# A minibinder for a Treponema C39 family peptidase

The target is a C39 family peptidase from Treponema, possibly a single domain of the full protein. Its site combines short helical stretches, a strand and several loops, with aromatic and methionine side chains set among basic ones. A 72-residue minibinder meets this surface through its first and third helices and its loops.

Target sequence: MDFQDGFKCSGFSFAFVMRHWNISADGNSAYEKMPNKMRGGYVYPKGIFNFLSKNGFKVKYCRGNLNSLKNAVATGNPVIAMIKIRPDKNWLHYVPVVGYDGQNIFVAESLAELSNCNEPHYNRRIPAKEFKKLWNTAMPKMPLYANTFFTVER

Starting binder sequence: MTQVEKLKKLIEEMLSKNPPKKLKKNLEKALKLVDKGKVKEPSDDNDIEQPDIVREIQFALEDYDPIDKYLK

The two are predicted to dock like this:
């Protein structure tokens, strides 16, 4: 897993998708090309959708629950979720979701300080209860942000 | 309140402020889709993918009301 130094998680999530199909990619370079950035540099969900689509992928923007997310992951296609970095702050973050078990969600984390394991395909285990709190990203102006994820096909 | 109820209330509040013509048209379209039940609450019983409706409504909101001030 490659690591970022800030708000560039969208670029690293894009690079993860590219590498899923054995296409070389750099998260920093991808981030610089991403459209629809906020003033602080975070890429809106629209930007990820448009950039993946521009690069020839079939992208679906989904709302669901944990079962929906797990079903999407089980297809084997890339899945990107939008979560908070901390449950008590609206600091938004994108992570590829690569697996799960009975207790945890497995993500490819690009923030080195949040990594907690060294598995071949993921470096962060998040207990399902904690993931649900982080995934609750709705806010007054964006009530549909909670429980969202992208699925990506070639 | 549910996510869809919050969305409906937000659209109605924005329409009550007499928004510019283009935004007004988009909000009215969104309200019709909500009233027709086209925007669902997440559950085990519904499709994990919303039709383009989630994308259409949410991306329109991103274009008209930047949320930078809510991310701190």
């Amino acid at each position: 897993m490659d690591f970022q130094d800030g708000f560039k998680c969208s670029g690293f999530s894009f690079a993860f998708v590219m590498r899923h199909w054995n296409i070389s990619a750099d998260g920093n370079s991808a981030y610089e090309k991403m459209p629809n950035k906020m003033r602080g540099g975070y890429v809106y969900p629209k930007g990820i959708f448009n950039f993946l689509s521009k690069n020839g992928f079939k992208v679906k923007y989904c709302r669901g629950n944990l079962n929906s997310l797990k079903n999407a992951v089980a297809t084997g296609n890339p899945v990107i979720a939008m979560i908070k970095i901390r449950p008590d702050k609206n600091w938004l973050h994108y992570v590829p979701v690569v697996g799960y078990d009975g207790q945890n969600i497995f993500v490819a984390e690009s923030l080195a300080e949040l990594s907690n394991c060294n598995e071949p395909h993921y470096n962060r285990r998040i207990p399902a209860k904690e993931f649900k709190k982080l995934w609750n990203t709705a806010m007054p102006k964006m009530p549909l942000y909670a429980n969202t994820f992208f699925t990506v096909e070639r | 309140m549910t996510q869809v109820e919050k969305l409906k209330k937000l659209i109605e509040e924005m329409l009550s402020k007499n928004p510019p013509k283009k935004l007004k048209k988009n909000l009215e379209k969104a309200l019709k889709l909500v009233d027709k039940g086209k925007v669902k609450e997440p559950s085990d019983d519904n499709d994990i993918e919303q039709p383009d409706i989630v994308r259409e409504i949410q991306f329109a909101l991103e274009d008209y009301d930047p949320i930078d001030k809510y991310l701190k």

All structures and binding outcomes here are computed, and none has been tested by experiment. A script chooses the mutations, always in the binder, and each design is compared with the baseline, the best design so far.

## The flanks of the interface

Modeling suggests that, with isoleucine in place of Leu10 and leucine in place of Ile67, the binder retains its affinity. Position 10, in the first helix, still rests on the target's Lys141 and Pro143. Position 67, in the final loop, gives up the target's Met38 and Met142 but adds a backbone hydrogen bond to Tyr44. Both swaps conserve hydrophobic character, and neither is carried forward.

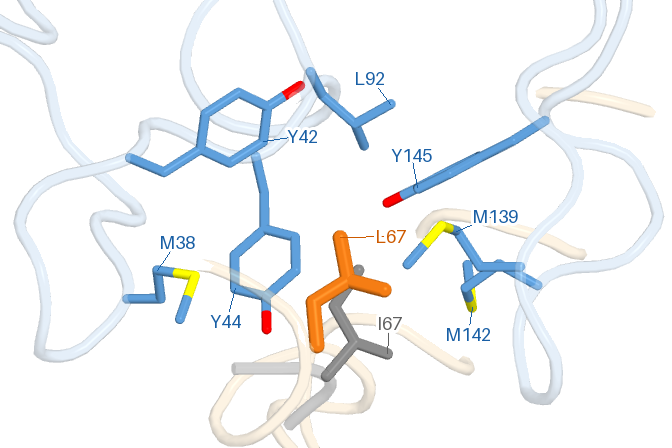
Leucine in place of Ile67 near the target's Met38, Tyr44, Met139, Met142 and Tyr145, with the old side chain gray, the new one orange and target residues blue. In every panel, a dashed line is a polar contact in that particular model; only those that persist from model to model count as bonds in the text.

Next to the baseline, the design with tyrosine in place of Lys40 is predicted to bind equally well. This loop residue hydrogen-bonds to the target's Arg63 through its backbone, which tyrosine can do just as well. Lys40 stays.

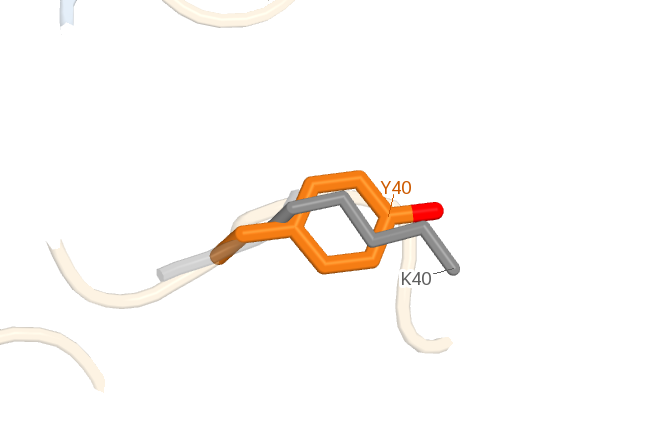
Tyrosine in place of Lys40, with no target residue near enough to draw.

With phenylalanine in place of Asp63, the binder is expected to bind more loosely. The aspartate, on the third helix, forms a salt bridge with the target's Lys46, whereas the uncharged ring only grazes that lysine. Losing the charge pair probably explains the result, and Asp63 is kept.

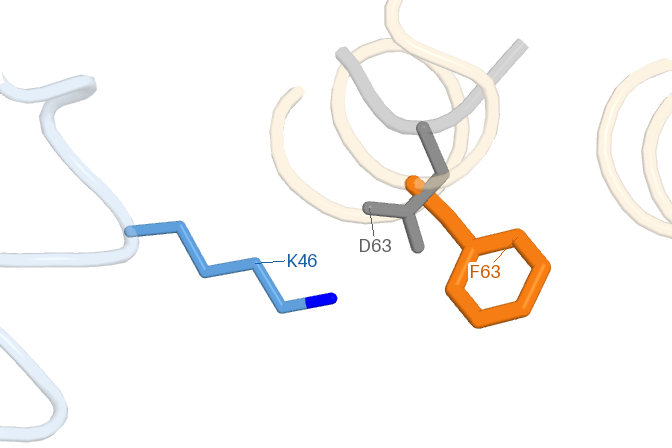
Phenylalanine in place of Asp63, beside the target's Lys46.

## The third helix and the target's tyrosines

Predicted binding worsens with tyrosine in place of Gln58 and tryptophan in place of Glu62. Tyr58 leaves the target's Tyr61 for Met142 and Leu144, hydrogen-bonding to the latter's backbone. Trp62 still lies against the target's Tyr44, Pro45 and Tyr145, but lacks the glutamate's hydrogen bonds to Tyr145 and the Lys46 backbone. Those bonds may matter, although either mutation could be responsible. Both are dropped.

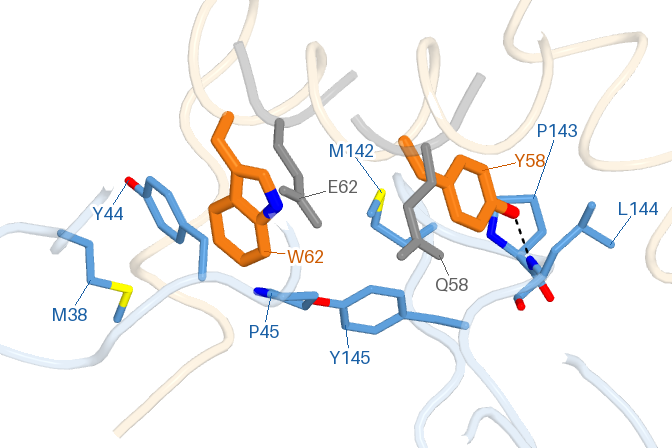
Tyrosine in place of Gln58 and tryptophan in place of Glu62, near the target's Tyr44, Pro45, Met142, Leu144 and Tyr145.

Modeling suggests that, given aspartate in place of Glu62 and leucine in place of Ile67, the binder loses affinity. The shorter acid keeps both hydrogen bonds but no longer packs against the target's Pro45 or Tyr145. Leu67 again trades the target's Met38 for a backbone bond to Tyr44. Since Leu67 was tolerated in an earlier pair, suspicion falls on Asp62. The baseline is unchanged.

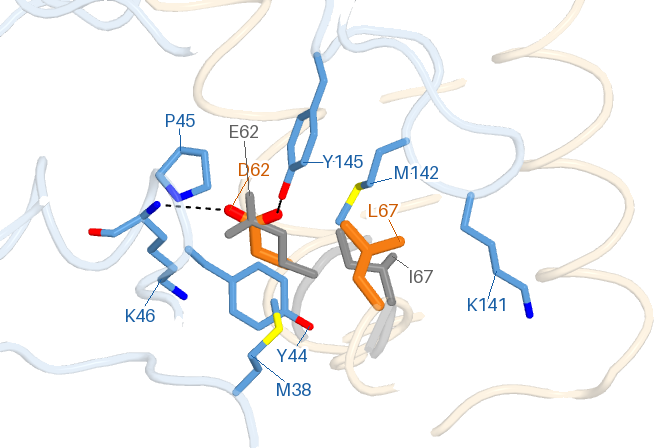
Aspartate in place of Glu62 and leucine in place of Ile67, near the target's Met38, Tyr44, Pro45, Lys46 and Tyr145.

Compared with the baseline, the design with methionine in place of Gln58 is predicted to bind about as well. Methionine cannot reproduce the hydrogen bond to the target's Tyr61, but it stays against Tyr61 and Tyr145 and also reaches Leu144. The added nonpolar contact may offset the lost bond. Gln58 remains.

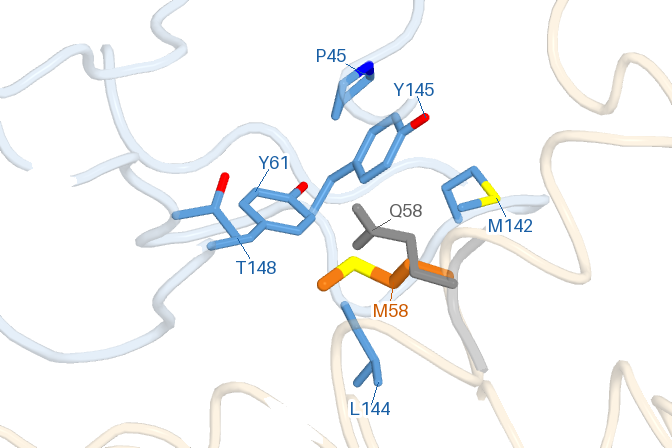
Methionine in place of Gln58, among the target's Tyr61, Leu144 and Tyr145.

## The connecting loop and neighboring helices

With lysine in place of Glu49 and serine in place of Pro51, the binder is expected to bind tighter. Both lie in the loop before the third helix. Position 49 loses its contact with the target's Cys62, Ser51 brushes the target's Tyr61, and the binder's Pro42 picks up the target's Asn147. These contacts hardly explain the gain. Removing proline might let the loop settle differently, but neither mutation is tested alone. This design becomes the baseline.

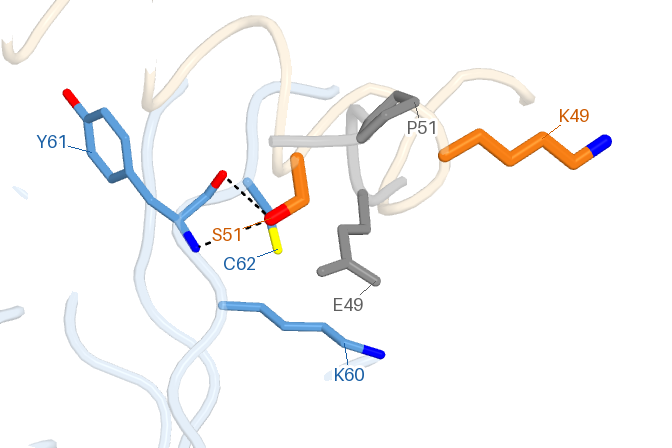
Lysine in place of Glu49 and serine in place of Pro51, near the target's Lys60, Tyr61 and Cys62.

Predicted binding worsens sharply with aspartate in place of Glu62, now the only mutation. The charge and both hydrogen bonds survive, but packing against the target's Pro45, Met142 and Tyr145 gives way to contact with Lys46. Glutamate's extra methylene apparently lets it fill this space while making its polar contacts, so it is retained.

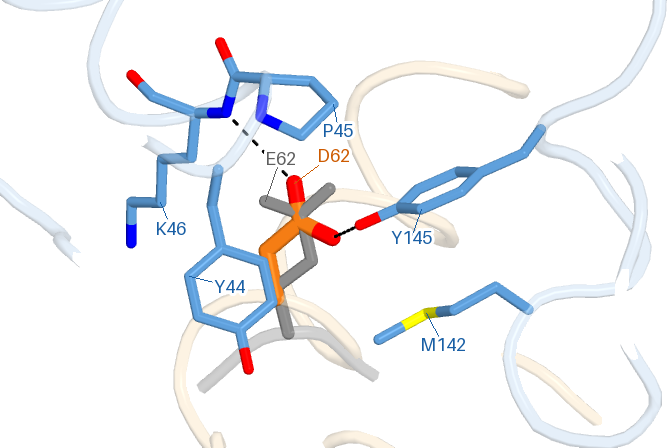
Aspartate in place of Glu62, among the target's Tyr44, Pro45, Lys46, Met142 and Tyr145.

Modeling suggests that arginine in place of Val4 costs the binder affinity. The valine, early in the first helix, lightly touches the target's Arg63, while arginine finds no stable partner. The binder's Asp44 also loses its hydrogen bond to the target's Asn67. Repulsion between the arginines is a plausible but unproven cause, and Val4 stays.

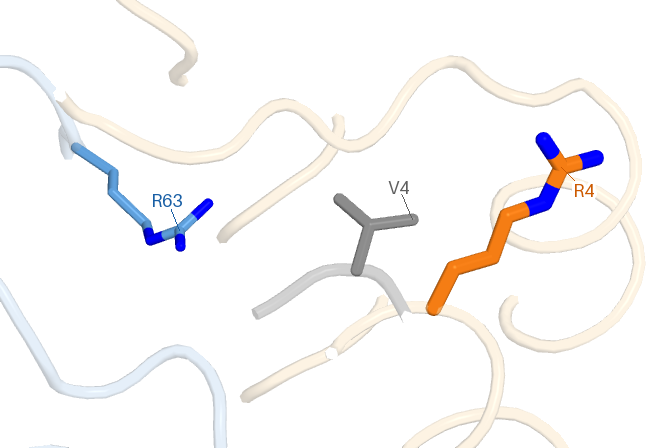
Arginine in place of Val4, near the target's Arg63.

Next to the baseline, the design with histidine in place of Arg55 is predicted to bind worse. From the third helix, the long arginine lies against the target's Phe49 and Tyr61, rings that suit a flat, cationic group. Histidine reaches only Phe49, which suggests that length matters here. Arg55 is kept.

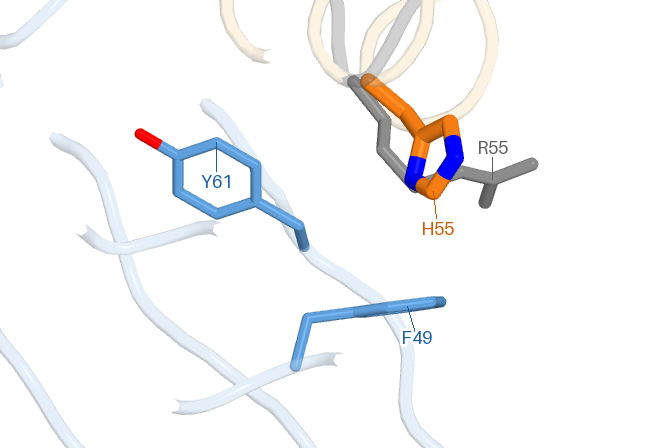
Histidine in place of Arg55, beside the target's Phe49 and Tyr61.

With arginine in place of both Lys40 and Glu41, the binder is expected to bind more loosely. Position 40 keeps its backbone bond to the target's Arg63, but position 41 loses its faint contact with that residue. Reversing a negative charge near an arginine may be the cause, though the pair does not isolate it. Neither is adopted.

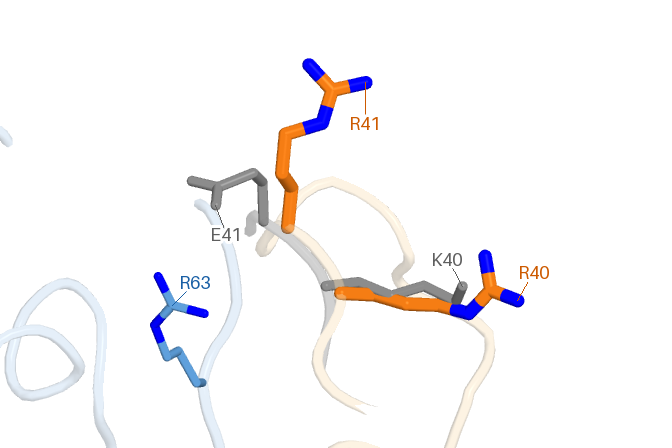
Arginine in place of Lys40 and Glu41, near the target's Arg63.

## The middle of the third helix

Predicted binding improves with asparagine in place of Gln58. In the current baseline, glutamine packs against the target's Tyr61, Leu144 and Tyr145 without hydrogen bonding. The shorter amide bonds to both Tyr61 and the Leu144 backbone, and packs against Met142, Leu144 and Tyr145. Linking the target's strand and loop in this way, which neither tyrosine nor methionine achieved, may explain the gain. Asn58 joins the baseline.

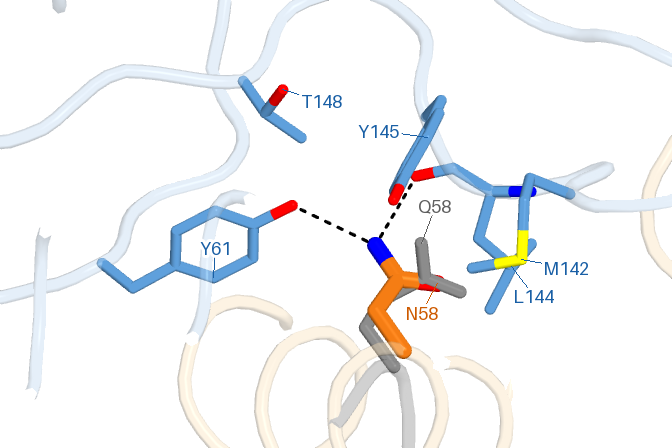
Asparagine in place of Gln58, among the target's Tyr61, Met142, Leu144 and Tyr145.

Modeling suggests that, with glutamine in place of Glu62, the binder loses affinity. Glutamine has the same length but no charge. It keeps the bond to the backbone of the target's Lys46, yet loses the bond to Tyr145 and the packing against Pro45 and Tyr145. Together with the aspartate result, this implies that both reach and a carboxylate are needed. Glu62 stays.

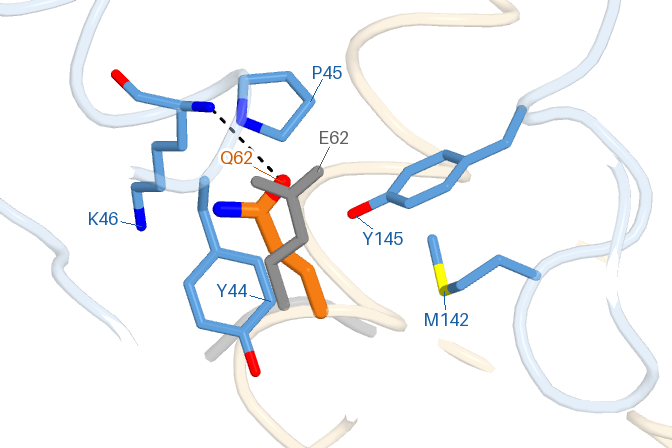
Glutamine in place of Glu62, among the target's Tyr44, Pro45, Lys46 and Tyr145.

Relative to the baseline, the design with glutamate in place of Leu61 is predicted to bind far worse. Leucine rests on the target's Met142, whereas glutamate only skims Tyr44. The whole binder shifts, and its first helix loses contacts with the target's Lys141 and Pro143. A charge is probably hard to accommodate against this nonpolar surface, and Leu61 is retained.

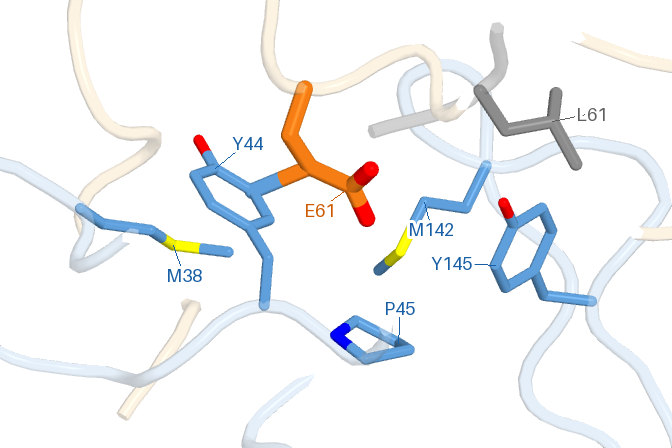
Glutamate in place of Leu61, with the old binder overlaid on the new pose, near the target's Tyr44, Met142 and Tyr145.

## The amino terminus and the target's Phe49 patch

With valine in place of Gln3, the binder is expected to bind much as before. The glutamine, at the start of the first helix, now only grazes the target's Arg63, Pro143 and nearby residues. Valine packs against Pro143, but the binder's Lys6 loses that same contact, perhaps canceling any benefit. Valine is not adopted.

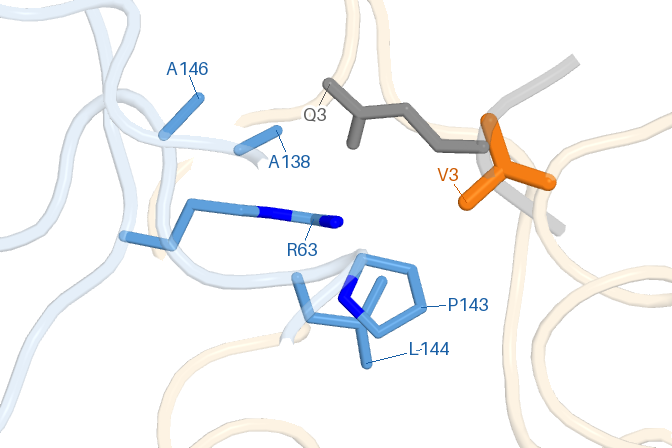
Valine in place of Gln3, near the target's Arg63, Ala138, Pro143, Leu144 and Ala146.

Predicted binding improves with asparagine in place of Gln3. Asparagine also settles on the target's Pro143, so that contact alone cannot explain the advantage over valine. The gain may come from the connecting loop, where the binder's Glu41 forms a salt bridge with the target's Arg63 and its Pro42 meets the target's Gly64 and Asn65, although other loop contacts are lost. Asn3 is carried forward.

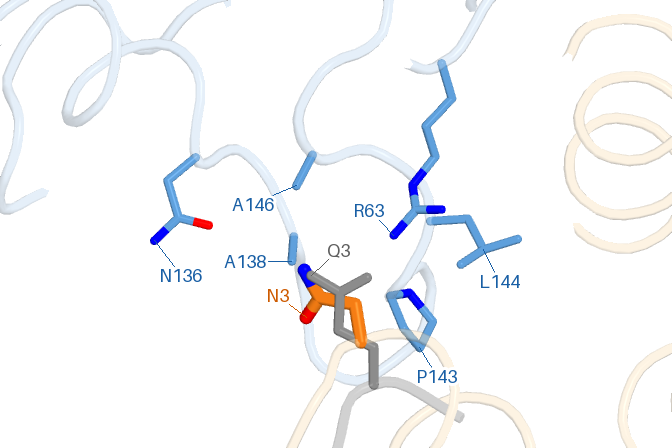
Asparagine in place of Gln3, near the target's Arg63, Asn136, Pro143 and Leu144.

Modeling suggests that, with glutamate in place of Phe59, the binder loses affinity. This third-helix ring packs against the target's Pro45, Lys46, Phe49 and Tyr61, while glutamate touches only Lys46. The binder's Glu62 also loses its bond to that lysine's backbone. A nearby positive charge apparently cannot compensate for the lost aromatic packing, and Phe59 stays.

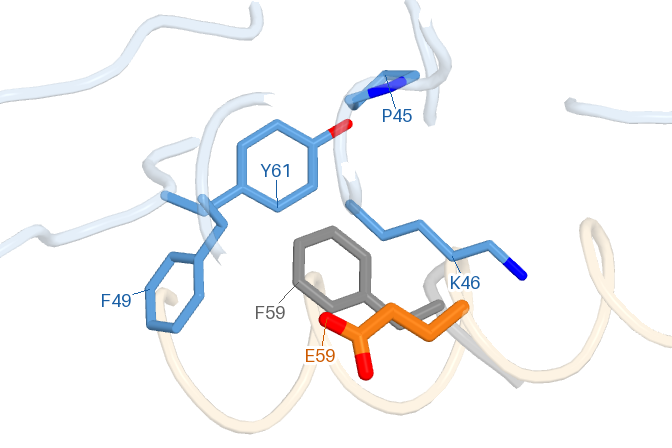
Glutamate in place of Phe59, beside the target's Pro45, Lys46, Phe49 and Tyr61.

## The complete interface

The best design carries Asn3, Lys49, Ser51 and Asn58. It is predicted to bind far better than the starting binder, with a confidently modeled interface. In this complex, Lys49 packs against the target's Cys62, Ser68 and Phe149, and Ser51 hydrogen-bonds to the backbone of the target's Tyr61.

Final binder sequence: MTNVEKLKKLIEEMLSKNPPKKLKKNLEKALKLVDKGKVKEPSDDNDIKQSDIVREINFALEDYDPIDKYLK

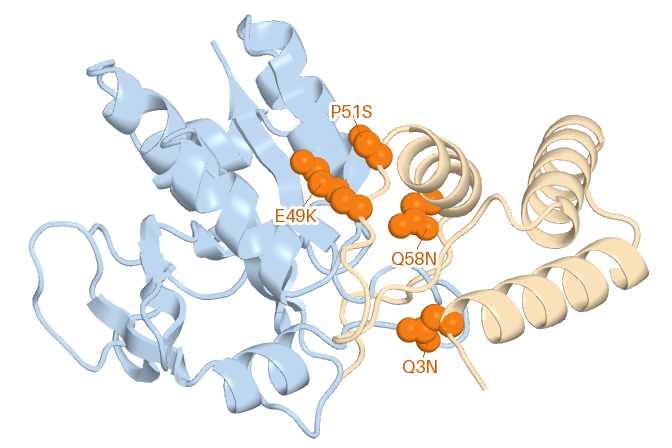
The final complex, with the target pale blue, the binder pale orange and side chains that differ from the start as orange spheres.

The predictions favor an interface carried by the binder's third helix. It needs a long side chain at 55 and an aromatic ring at 59 against the target's Phe49 and Tyr61, a short amide at 58 linking the target's Tyr61 and Leu144, and a hydrophobic residue at 61 on the target's Met142. Glutamate at 62 and aspartate at 63 engage the backbone and charge, respectively, of the target's Lys46.

Around this core, the models prefer asparagine at binder position 3 and the Lys49 and Ser51 pair, and tolerate conservative hydrophobic swaps at 10 and 67. They argue against added positive charge near the target's Arg63, acids at binder positions 59 and 61, and shortening or neutralizing the binder's Glu62.